Interviewer: The target is UDP-N-acetylglucosamine:LPS N-acetylglucosamine transferase, from bacteria.
Target sequence: MKKDIKICLVGSSGGHLTHLYLLKDFWEEYDRFWVTFDKDDANSVLEYEKKYYCYFPTNRNIKNLFKNTMLAIKVLKKEKPDLIISSGAAVAVPFFYIGKLFGAKTVYLEVFDRIDSPTLTGKLVKPVTDKFLVQWEELEKIYKNSKNIGGIF
Starting binder, the first incumbent: QDFDFNNEKDLALLAELMRLFMKYPLENGDDYDFDFDDDDDDDEEFIRFLAKFLEYAADYFGGWEPEELLEFVEKFLDSLDFDV

Structure prediction before any mutation:
Amino acid sequence: MKKDIKICLVGSSGGHLTHLYLLKDFWEEYDRFWVTFDKDDANSVLEYEKKYYCYFPTNRNIKNLFKNTMLAIKVLKKEKPDLIISSGAAVAVPFFYIGKLFGAKTVYLEVFDRIDSPTLTGKLVKPVTDKFLVQWEELEKIYKNSKNIGGIF
Amino acid sequence: QDFDFNNEKDLALLAELMRLFMKYPLENGDDYDFDFDDDDDDDEEFIRFLAKFLEYAADYFGGWEPEELLEFVEKFLDSLDFDV
Repeated sequence: MKKDIKICLVGSSGGHLTHLYLLKDFWEEYDRFWVTFDKDDANSVLEYEKKYYCYFPTNRNIKNLFKNTMLAIKVLKKEKPDLIISSGAAVAVPFFYIGKLFGAKTVYLEVFDRIDSPTLTGKLVKPVTDKFLVQWEELEKIYKNSKNIGGIF
Repeated sequence: QDFDFNNEKDLALLAELMRLFMKYPLENGDDYDFDFDDDDDDDEEFIRFLAKFLEYAADYFGGWEPEELLEFVEKFLDSLDFDV
């Protein structure tokens, strides 16, 4: 196990978490922790993983945006990850913006379901993302300097 | 006033506002005593934070009132994909 890099994996539950989990061949080699929702699907998938729970819903709730911002400050000061990886959704925003202020590298994966239209979250985190990964050629045209990695399934 | 996050100018404004929203508690968070484990007591501190933040941001951007910035943030949050 490589322990010279610590990875923060941030994703809401459901499909966003599934996209991150499918990268297991990559992240399983590293010291890591997760930030996700306290929901049954996330807890089952991440049963043996170190995890922190963020606040939901992440849309239509300015208080939860603030609470997740404070959570990001607390967690990222404690864990000091070198790399933050997220598939969204909006919970990625505070973790990426704060993570960049703390010197972390950021990688964002636009979800497979988005074939030809960017998410608002993707557009908002793009300026603070060191590697922006897409799965479709149409998104590659929209997100300048992104990398098309094809389907990850 | 209709905000459109497909418009590059509105998106750029949103990104800069998010930088301030994230940076402000990092630089000023010690002025606030938040305990999110007990939701009953943190609404007043959040409201105070939000009011001060919106005044700070309105001065930063110039030409904005705090209430206009709040509407902008609420429009952003309403425009996010549903995620529970």
The structures and binding effects discussed here were all calculated; none was measured. Evaluate the effect of W64→Y/K75→D on the affinity of the binder for the target.

Designer: No discernible effect on affinity is predicted, so the incumbent stays. W64 sits in a loop and K75 on the binder's third helix, and neither has a steady target contact before or after the edits. Even reversing the charge at 75 probably matters little with no target residue close by.

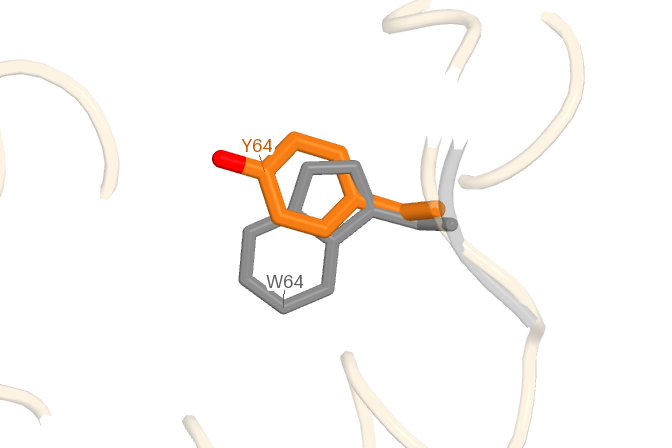
Close-up of W64→Y, with the old side chain in gray and the new one in orange; target residues are drawn in blue in these views, but none is close enough to appear here. The close-ups each come from a single predicted structure, whose polar contacts are dashed; the description keeps to bonds found in a majority of the models.

Interviewer: What's the verdict on F46→V/L77→F?

Designer: Unfavourable, with far weaker predicted binding; the incumbent stays. In the incumbent, F46 on helix 2 packs against the target's I62, K63 and F66. L77 on helix 3 rests on the target's R60 and I62, and its backbone hydrogen-bonds to R60's backbone. The model can't place this variant reliably, so its new contacts can't be read. Valine is smaller than phenylalanine, and phenylalanine bulkier than leucine, so a poor fit at either site is a plausible cause.

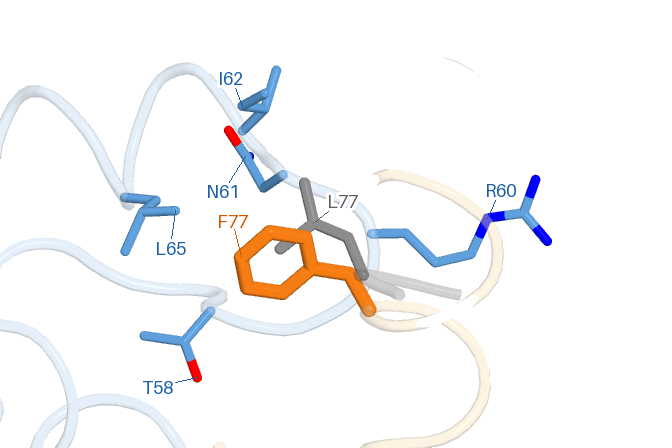
Close-up of L77→F near the target's T58, R60, N61, I62 and L65.

Interviewer: I'm deciding whether to order the D78→N/D81→W variant. Does it bind better or worse than the incumbent?

Designer: Worse; predicted binding drops a long way, and the incumbent stays. D81, on helix 3, forms a salt bridge with the target's R114, while W81 packs on the target's R60 instead. Position 78 only grazes R60 with either residue. Nearby, the binder's D83 gives up S12, F37 and A89 on the target and hydrogen-bonds to T121. My inference is that losing the negative charge at 81, close to the target's arginines, does harm, though the edits weren't separated.

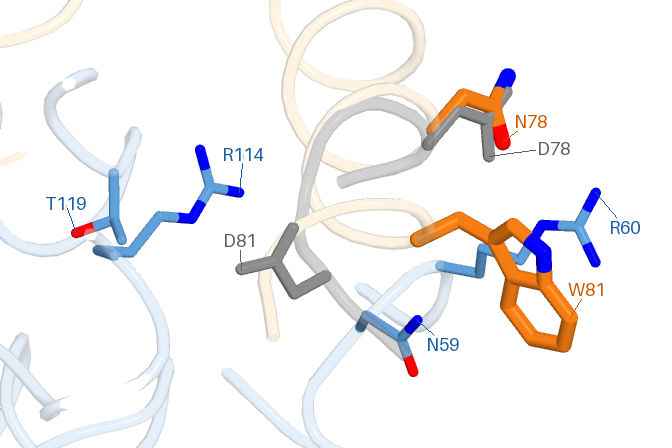
Close-up of D81→W and D78→N near the target's N59, R60, R114 and T119.

Interviewer: If F5→R/L26→K were adopted, would it be worth keeping for binding purposes?

Designer: No, predicted binding declines greatly with it, and the incumbent stays. F5, in the loop before helix 1, packs on the target's L120, and its backbone hydrogen-bonds to K123. L26, on helix 1, packs on the target's I73 and F102. The variant has no dependable pose to compare. Both edits put a positive charge where a greasy side chain had been, which probably suits these neighbours badly.

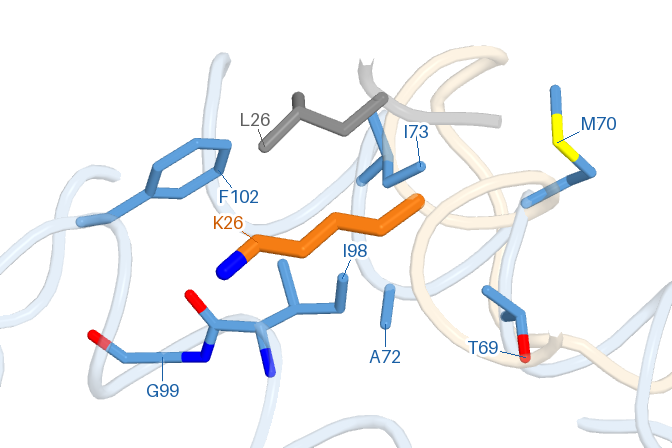
Close-up of L26→K, laid onto the earlier design's pose, near the target's T69, M70, A72, I73, I98, G99 and F102.

Interviewer: Is the F21→Y/L50→K variant predicted to strengthen or weaken binding to the target?

Designer: Predicted to weaken it, by a wide margin; the incumbent stays. On helix 1, Y21 keeps F21's packing on the target's L65 and F66 and adds a hydrogen bond to F66's backbone. On helix 2, K50 loses L50's contact with the target's I62. The pose also shifts, and D83 loses S12 and A89. A charged lysine is probably a poor stand-in for leucine beside I62, though the shift blurs the comparison.

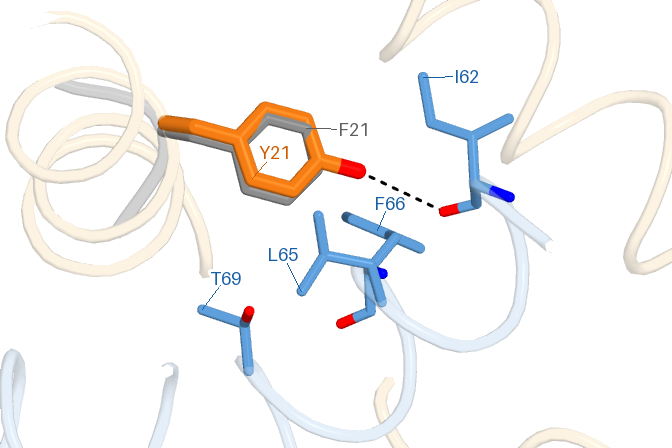
Close-up of F21→Y near the target's I62, L65, F66 and T69.

Interviewer: Evaluate the effect of R19→M/G29→Y on the affinity of the binder for the target.

Designer: Affinity is predicted to increase, and this variant becomes the incumbent. Both positions are on helix 1. R19 packs on the target's Y97; M19 does too, and also reaches L101. Position 29 has no steady contact with either residue. Elsewhere, the binder's F21 picks up I62. Uncharged methionine probably suits the greasy surface around L101 better than arginine, but a contribution from Y29 can't be excluded.

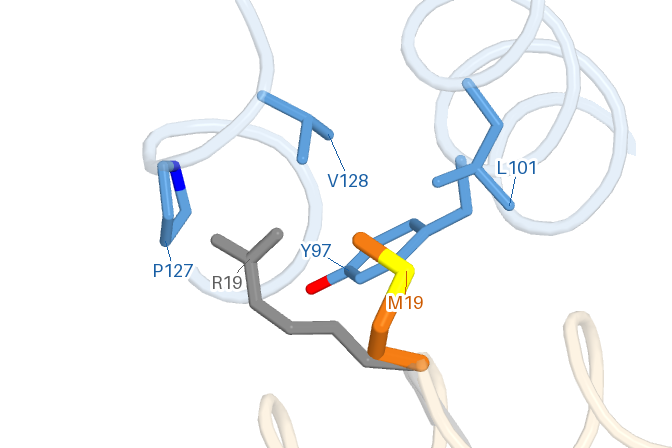
Close-up of R19→M near the target's Y97, L101, P127 and V128.

Interviewer: What's the verdict on L26→F/F36→H/F46→A/L80→F?

Designer: Unfavourable, with much weaker predicted binding; the incumbent from the last variant stays. Before the edits, L26 packs on the target's I73 and F102, the loop residue F36 on F66, K67 and M70, F46 on I62, K63 and F66, and L80 on helix 3 on N59, A90 and L120. Again there's no trustworthy pose to show what replaces those contacts. F46→A removes a large aromatic side chain from a greasy spot, which may be part of the problem, but four edits arrive together and none can be singled out.

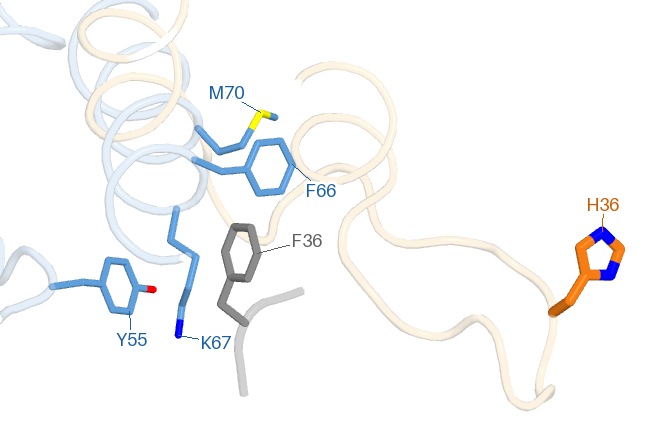
Close-up of F36→H, laid onto the earlier design's pose, near the target's Y55, F66, K67 and M70.

Interviewer: I might order the F34→M/F36→E variant. Does it bind better or worse than the incumbent?

Designer: Worse; predicted binding drops heavily, and the incumbent stays. Both residues are in the loop between helices 1 and 2. M34 keeps F34's contacts with the target's F66 and M70, but E36 loses F36's packing on F66, K67 and M70. The damage spreads: P25 loses I73, D42 loses its salt bridge with K63, and L77 loses its backbone bond to R60. That last loss may matter, since it removes an anchor well away from the edits.

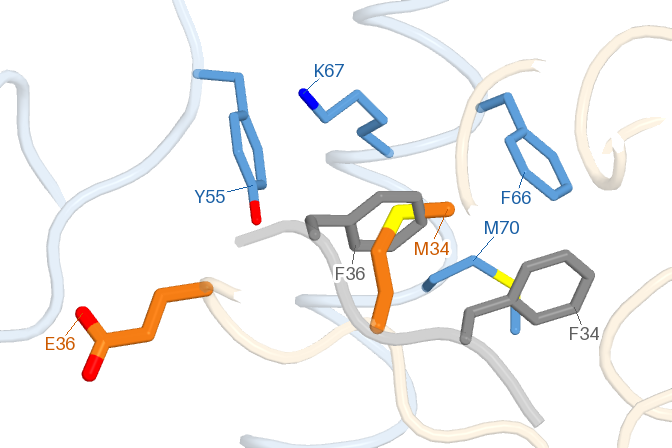
Close-up of F34→M and F36→E near the target's Y55, F66, K67 and M70.

Interviewer: If A15→S/S79→K were adopted, would it be worth keeping?

Designer: No, predicted binding declines with it, so the incumbent stays. On helix 1, A15 only brushes the target's Y97 and L124, whereas S15 hydrogen-bonds to Y97. On helix 3, position 79 makes slight contact with L120 either way. D81 gives up its salt bridge with R114 but packs on T119 and hydrogen-bonds to T121's backbone, while F36 adds Y55. That looks like a fair trade, so the contacts don't explain the decline.

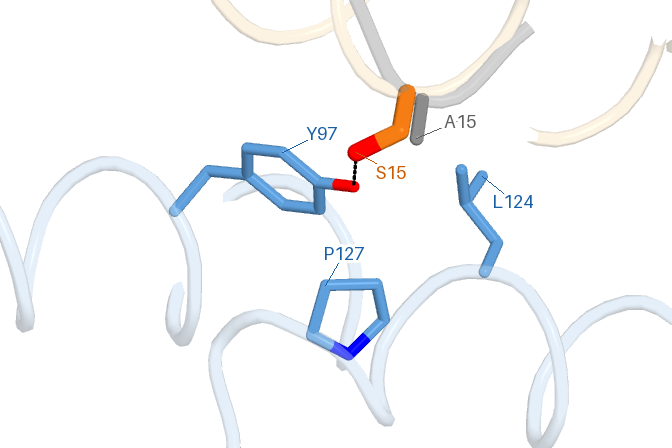
Close-up of A15→S near the target's Y97, L124 and P127.

Interviewer: Is the A15→T/P25→A/F36→K/D78→V variant predicted to strengthen or weaken binding?

Designer: Neither; predicted binding stays about the same, and so does the incumbent. T15 now packs on the target's P127. At the end of helix 1, A25 only skims T69, M70 and I73, where P25 packed on M70 and I73. K36 loses F36's contacts entirely, and V78 still just grazes R60. D42 loses its salt bridge with K63. In return, M18 gains V93, L26 gains L101, and F21 swaps I62 for T69. Those gains along helix 1 may offset the losses.

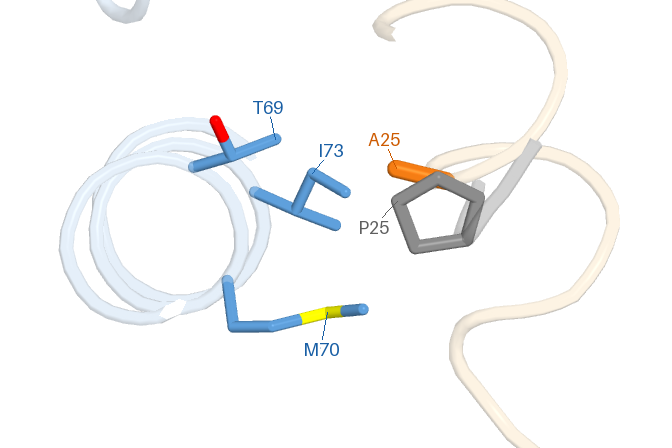
Close-up of P25→A near the target's T69, M70 and I73.

Interviewer: Evaluate the effect of L11→V/K23→L on affinity.

Designer: Affinity is predicted to decrease sharply; the incumbent stays. Both edits are on helix 1, and both keep their contacts: V11 packs on the target's K123 as L11 did, and L23 on L101 as K23 did. L26 gains L101, Y29 gains I73 and Y32 gains F66, while P25 loses M70 and I73 and F36 loses F66. Similar losses at 25 and 36 came with no predicted change in the previous variant, so the contacts don't account for a fall this large.

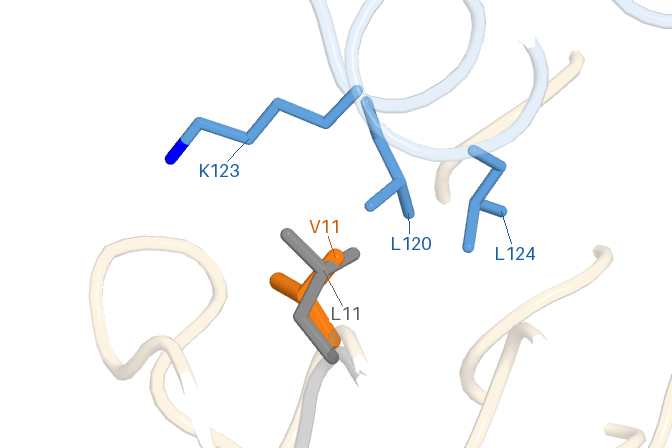
Close-up of L11→V near the target's L120, K123 and L124.

Interviewer: What's the verdict on M18→L/F21→I/L70→R/F82→Y?

Designer: Unfavourable, with far weaker binding predicted; the incumbent stays. On helix 1, L18 keeps the target's L124 and gains V93 but loses L65 and Y97, and I21 keeps L65 and F66 but loses I62. On helix 3, R70 loses L70's slight touch on I62. In the tail, Y82 packs on N59 and R60 and hydrogen-bonds to R60. L50, F53 and L77 gain contacts, while P25, F34 and F36 lose some. The arginine's charge near greasy I62 is one possible cause, but the edits can't be separated.

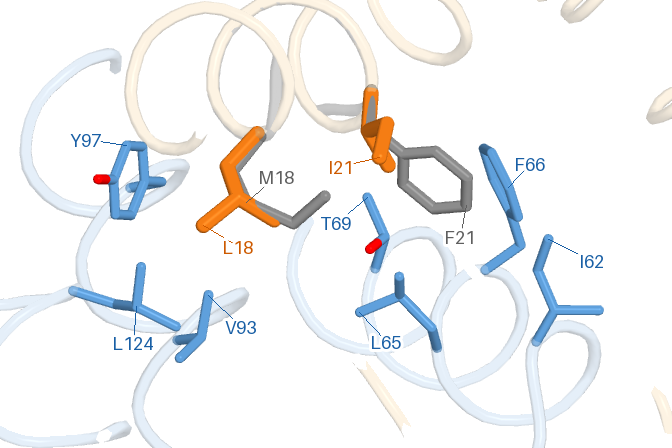
Close-up of F21→I and M18→L near the target's I62, L65, F66, T69, V93, Y97 and L124.

Interviewer: Now the M22→A/L26→V variant. Better or worse than the incumbent?

Designer: Neither, it's predicted to be about the same, and the incumbent stays. On helix 1, A22 keeps the target's Y97 and I98 but loses M22's packing on T69, V93 and P94. V26 keeps I73 and F102. Around them, M18 gains V93, F36 gains Y55, and F21 swaps I62 for T69. Both new side chains are still nonpolar, which may be why this greasy patch tolerates them.

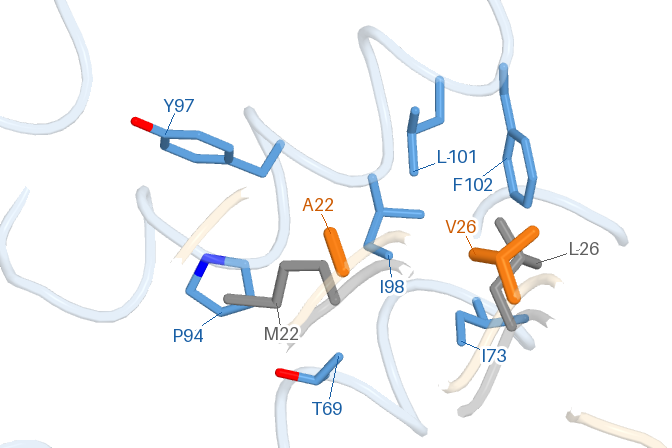
Close-up of M22→A and L26→V near the target's T69, I73, P94, Y97, I98, L101 and F102.

Interviewer: If F46→L/F76→A were adopted, would it be worth keeping?

Designer: No, predicted binding declines with it, and the incumbent stays. L46 holds on to the target's K63 and F66 but loses I62. On helix 3, F76 packs on L120 and L124, while A76 merely brushes L120. L14, L26 and L50 each gain a contact, but the salt bridges from D42 to K63 and from D81 to R114 disappear, as does L77's packing on R60. Alanine probably offers too little greasy surface beside L120 and L124, though F46→L may share the blame.

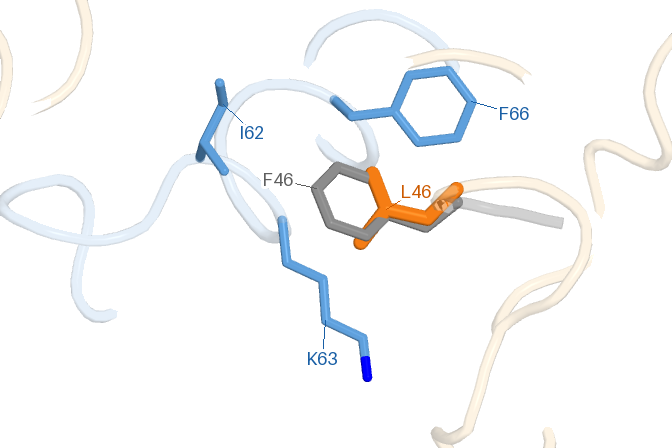
Close-up of F46→L near the target's I62, K63 and F66.

Interviewer: Is the F21→Y/P25→A variant predicted to strengthen or weaken binding?

Designer: Predicted to strengthen it, and it becomes the incumbent. Y21 leaves the target's I62, L65 and F66 to pack on T69 and hydrogen-bond to it. A25 only skims T69, M70 and I73. M18 trades L65 for V93, L26 gains L101 and Y29 gains I73, while F36 loses F66 and D42 loses K63. Tyrosine's hydroxyl can bond with a polar threonine, which phenylalanine can't, so that may help. F21→Y also appeared beside L50→K in a much weaker variant, so its company matters.

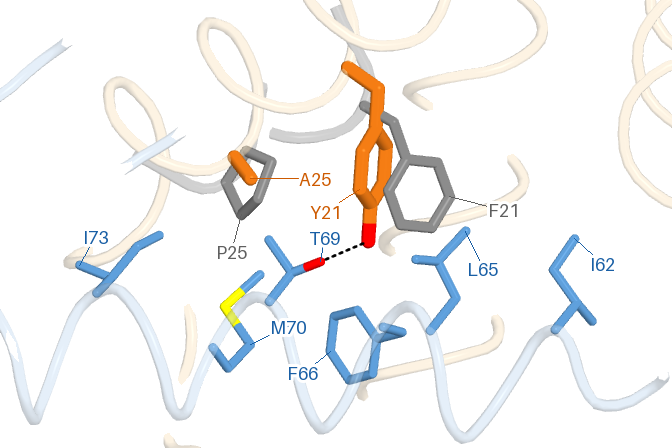
Close-up of F21→Y and P25→A near the target's I62, L65, F66, T69, M70 and I73.

Interviewer: Evaluate the effect of F5→M/L77→N on affinity.

Designer: Affinity is predicted to decrease by a large amount, so the incumbent stays. M5 keeps the target's L120 and the backbone bond to K123, and also packs on T119 and K123. N77 loses L77's backbone-to-backbone bond with R60; its side chain hydrogen-bonds to the backbones of R60, N61 and I62 instead. Elsewhere, M19 loses L101, L50 loses I62 and F76 loses L124. Polar asparagine is probably a worse neighbour for I62 than leucine, despite its new bonds.

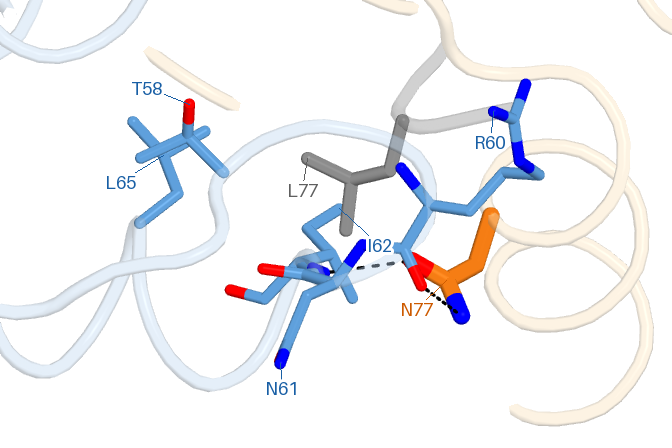
Close-up of L77→N near the target's T58, R60, N61, I62 and L65.

Interviewer: What's the verdict on L26→I/D41→P/F76→Y/S79→D?

Designer: Favourable: binding is predicted to improve, and this variant becomes the incumbent. I26 keeps the target's I73, L101 and F102 and adds I98. In the loop before helix 2, P41 packs on K63, F66 and K67, where D41 had no steady contact. Y76 keeps L120 and L124, and D79 still only grazes L120. D40 gains a salt bridge with K67, and D83 gains T119 and T121 but loses F37 and T58. D81 loses R114. Proline's nonpolar ring may suit F66 better than aspartate does, but the credit belongs to the four edits together.

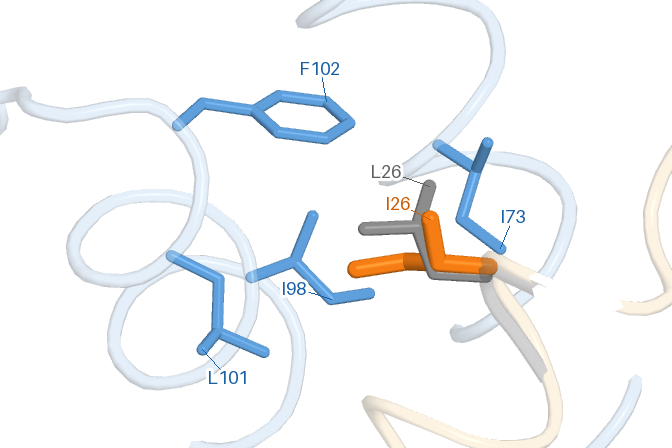
Close-up of L26→I near the target's I73, I98, L101 and F102.

Interviewer: Which design stands at the end?

Designer: That last variant, predicted to bind far better than the starting design. It carries R19→M, F21→Y, P25→A, L26→I, G29→Y, D41→P, F76→Y and S79→D.
Final binder: QDFDFNNEKDLALLAELMMLYMKYAIENYDDYDFDFDDDDPDDEEFIRFLAKFLEYAADYFGGWEPEELLEFVEKYLDDLDFDV

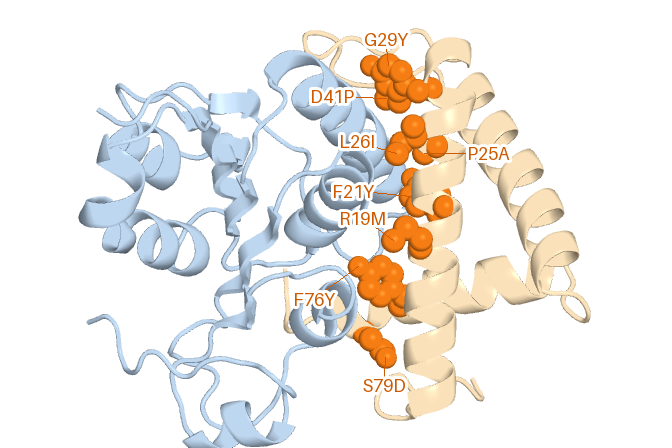
The whole final complex, with the target in pale blue, the binder in pale orange, and the side chains that differ from the start as orange spheres.

Interviewer: So what does this target want from a binder?

Designer: The predictions favor a greasy first helix. M19, M22 and I26 lie along the target's I73, Y97, I98, L101 and F102. Position 26 accepts valine or isoleucine in variants that hold or improve, while lysine and phenylalanine there appear only in much weaker ones. Y21 offers T69 a polar partner.

On helix 2, F46 and L50 cover the target's I62 and F66. Valine, alanine and leucine at 46, and lysine at 50, all occur in weaker variants, so large nonpolar residues look safest. On helix 3, leucine is favored at 77, and an aromatic at 76, beside L120 and L124. Phenylalanine is the safer choice at 5.

Acidic residues suit the target's basic edge: D40 and D43 pair with K67 and K63, and in the final model D81 pairs with R60. Keeping D81 acidic looks wise, although its bridge to R114 can go without sinking a design.

What to avoid is mainly positive charge at 5, 26, 50 or 70, all seen in much weaker variants. Position 36 is less clear: lysine sits in a neutral variant, histidine and glutamate in much weaker ones. Every one of these edits came with others, so these are leanings, not proofs. And contacts alone can mislead, since L11→V/K23→L keeps its own and is still predicted to bind far worse.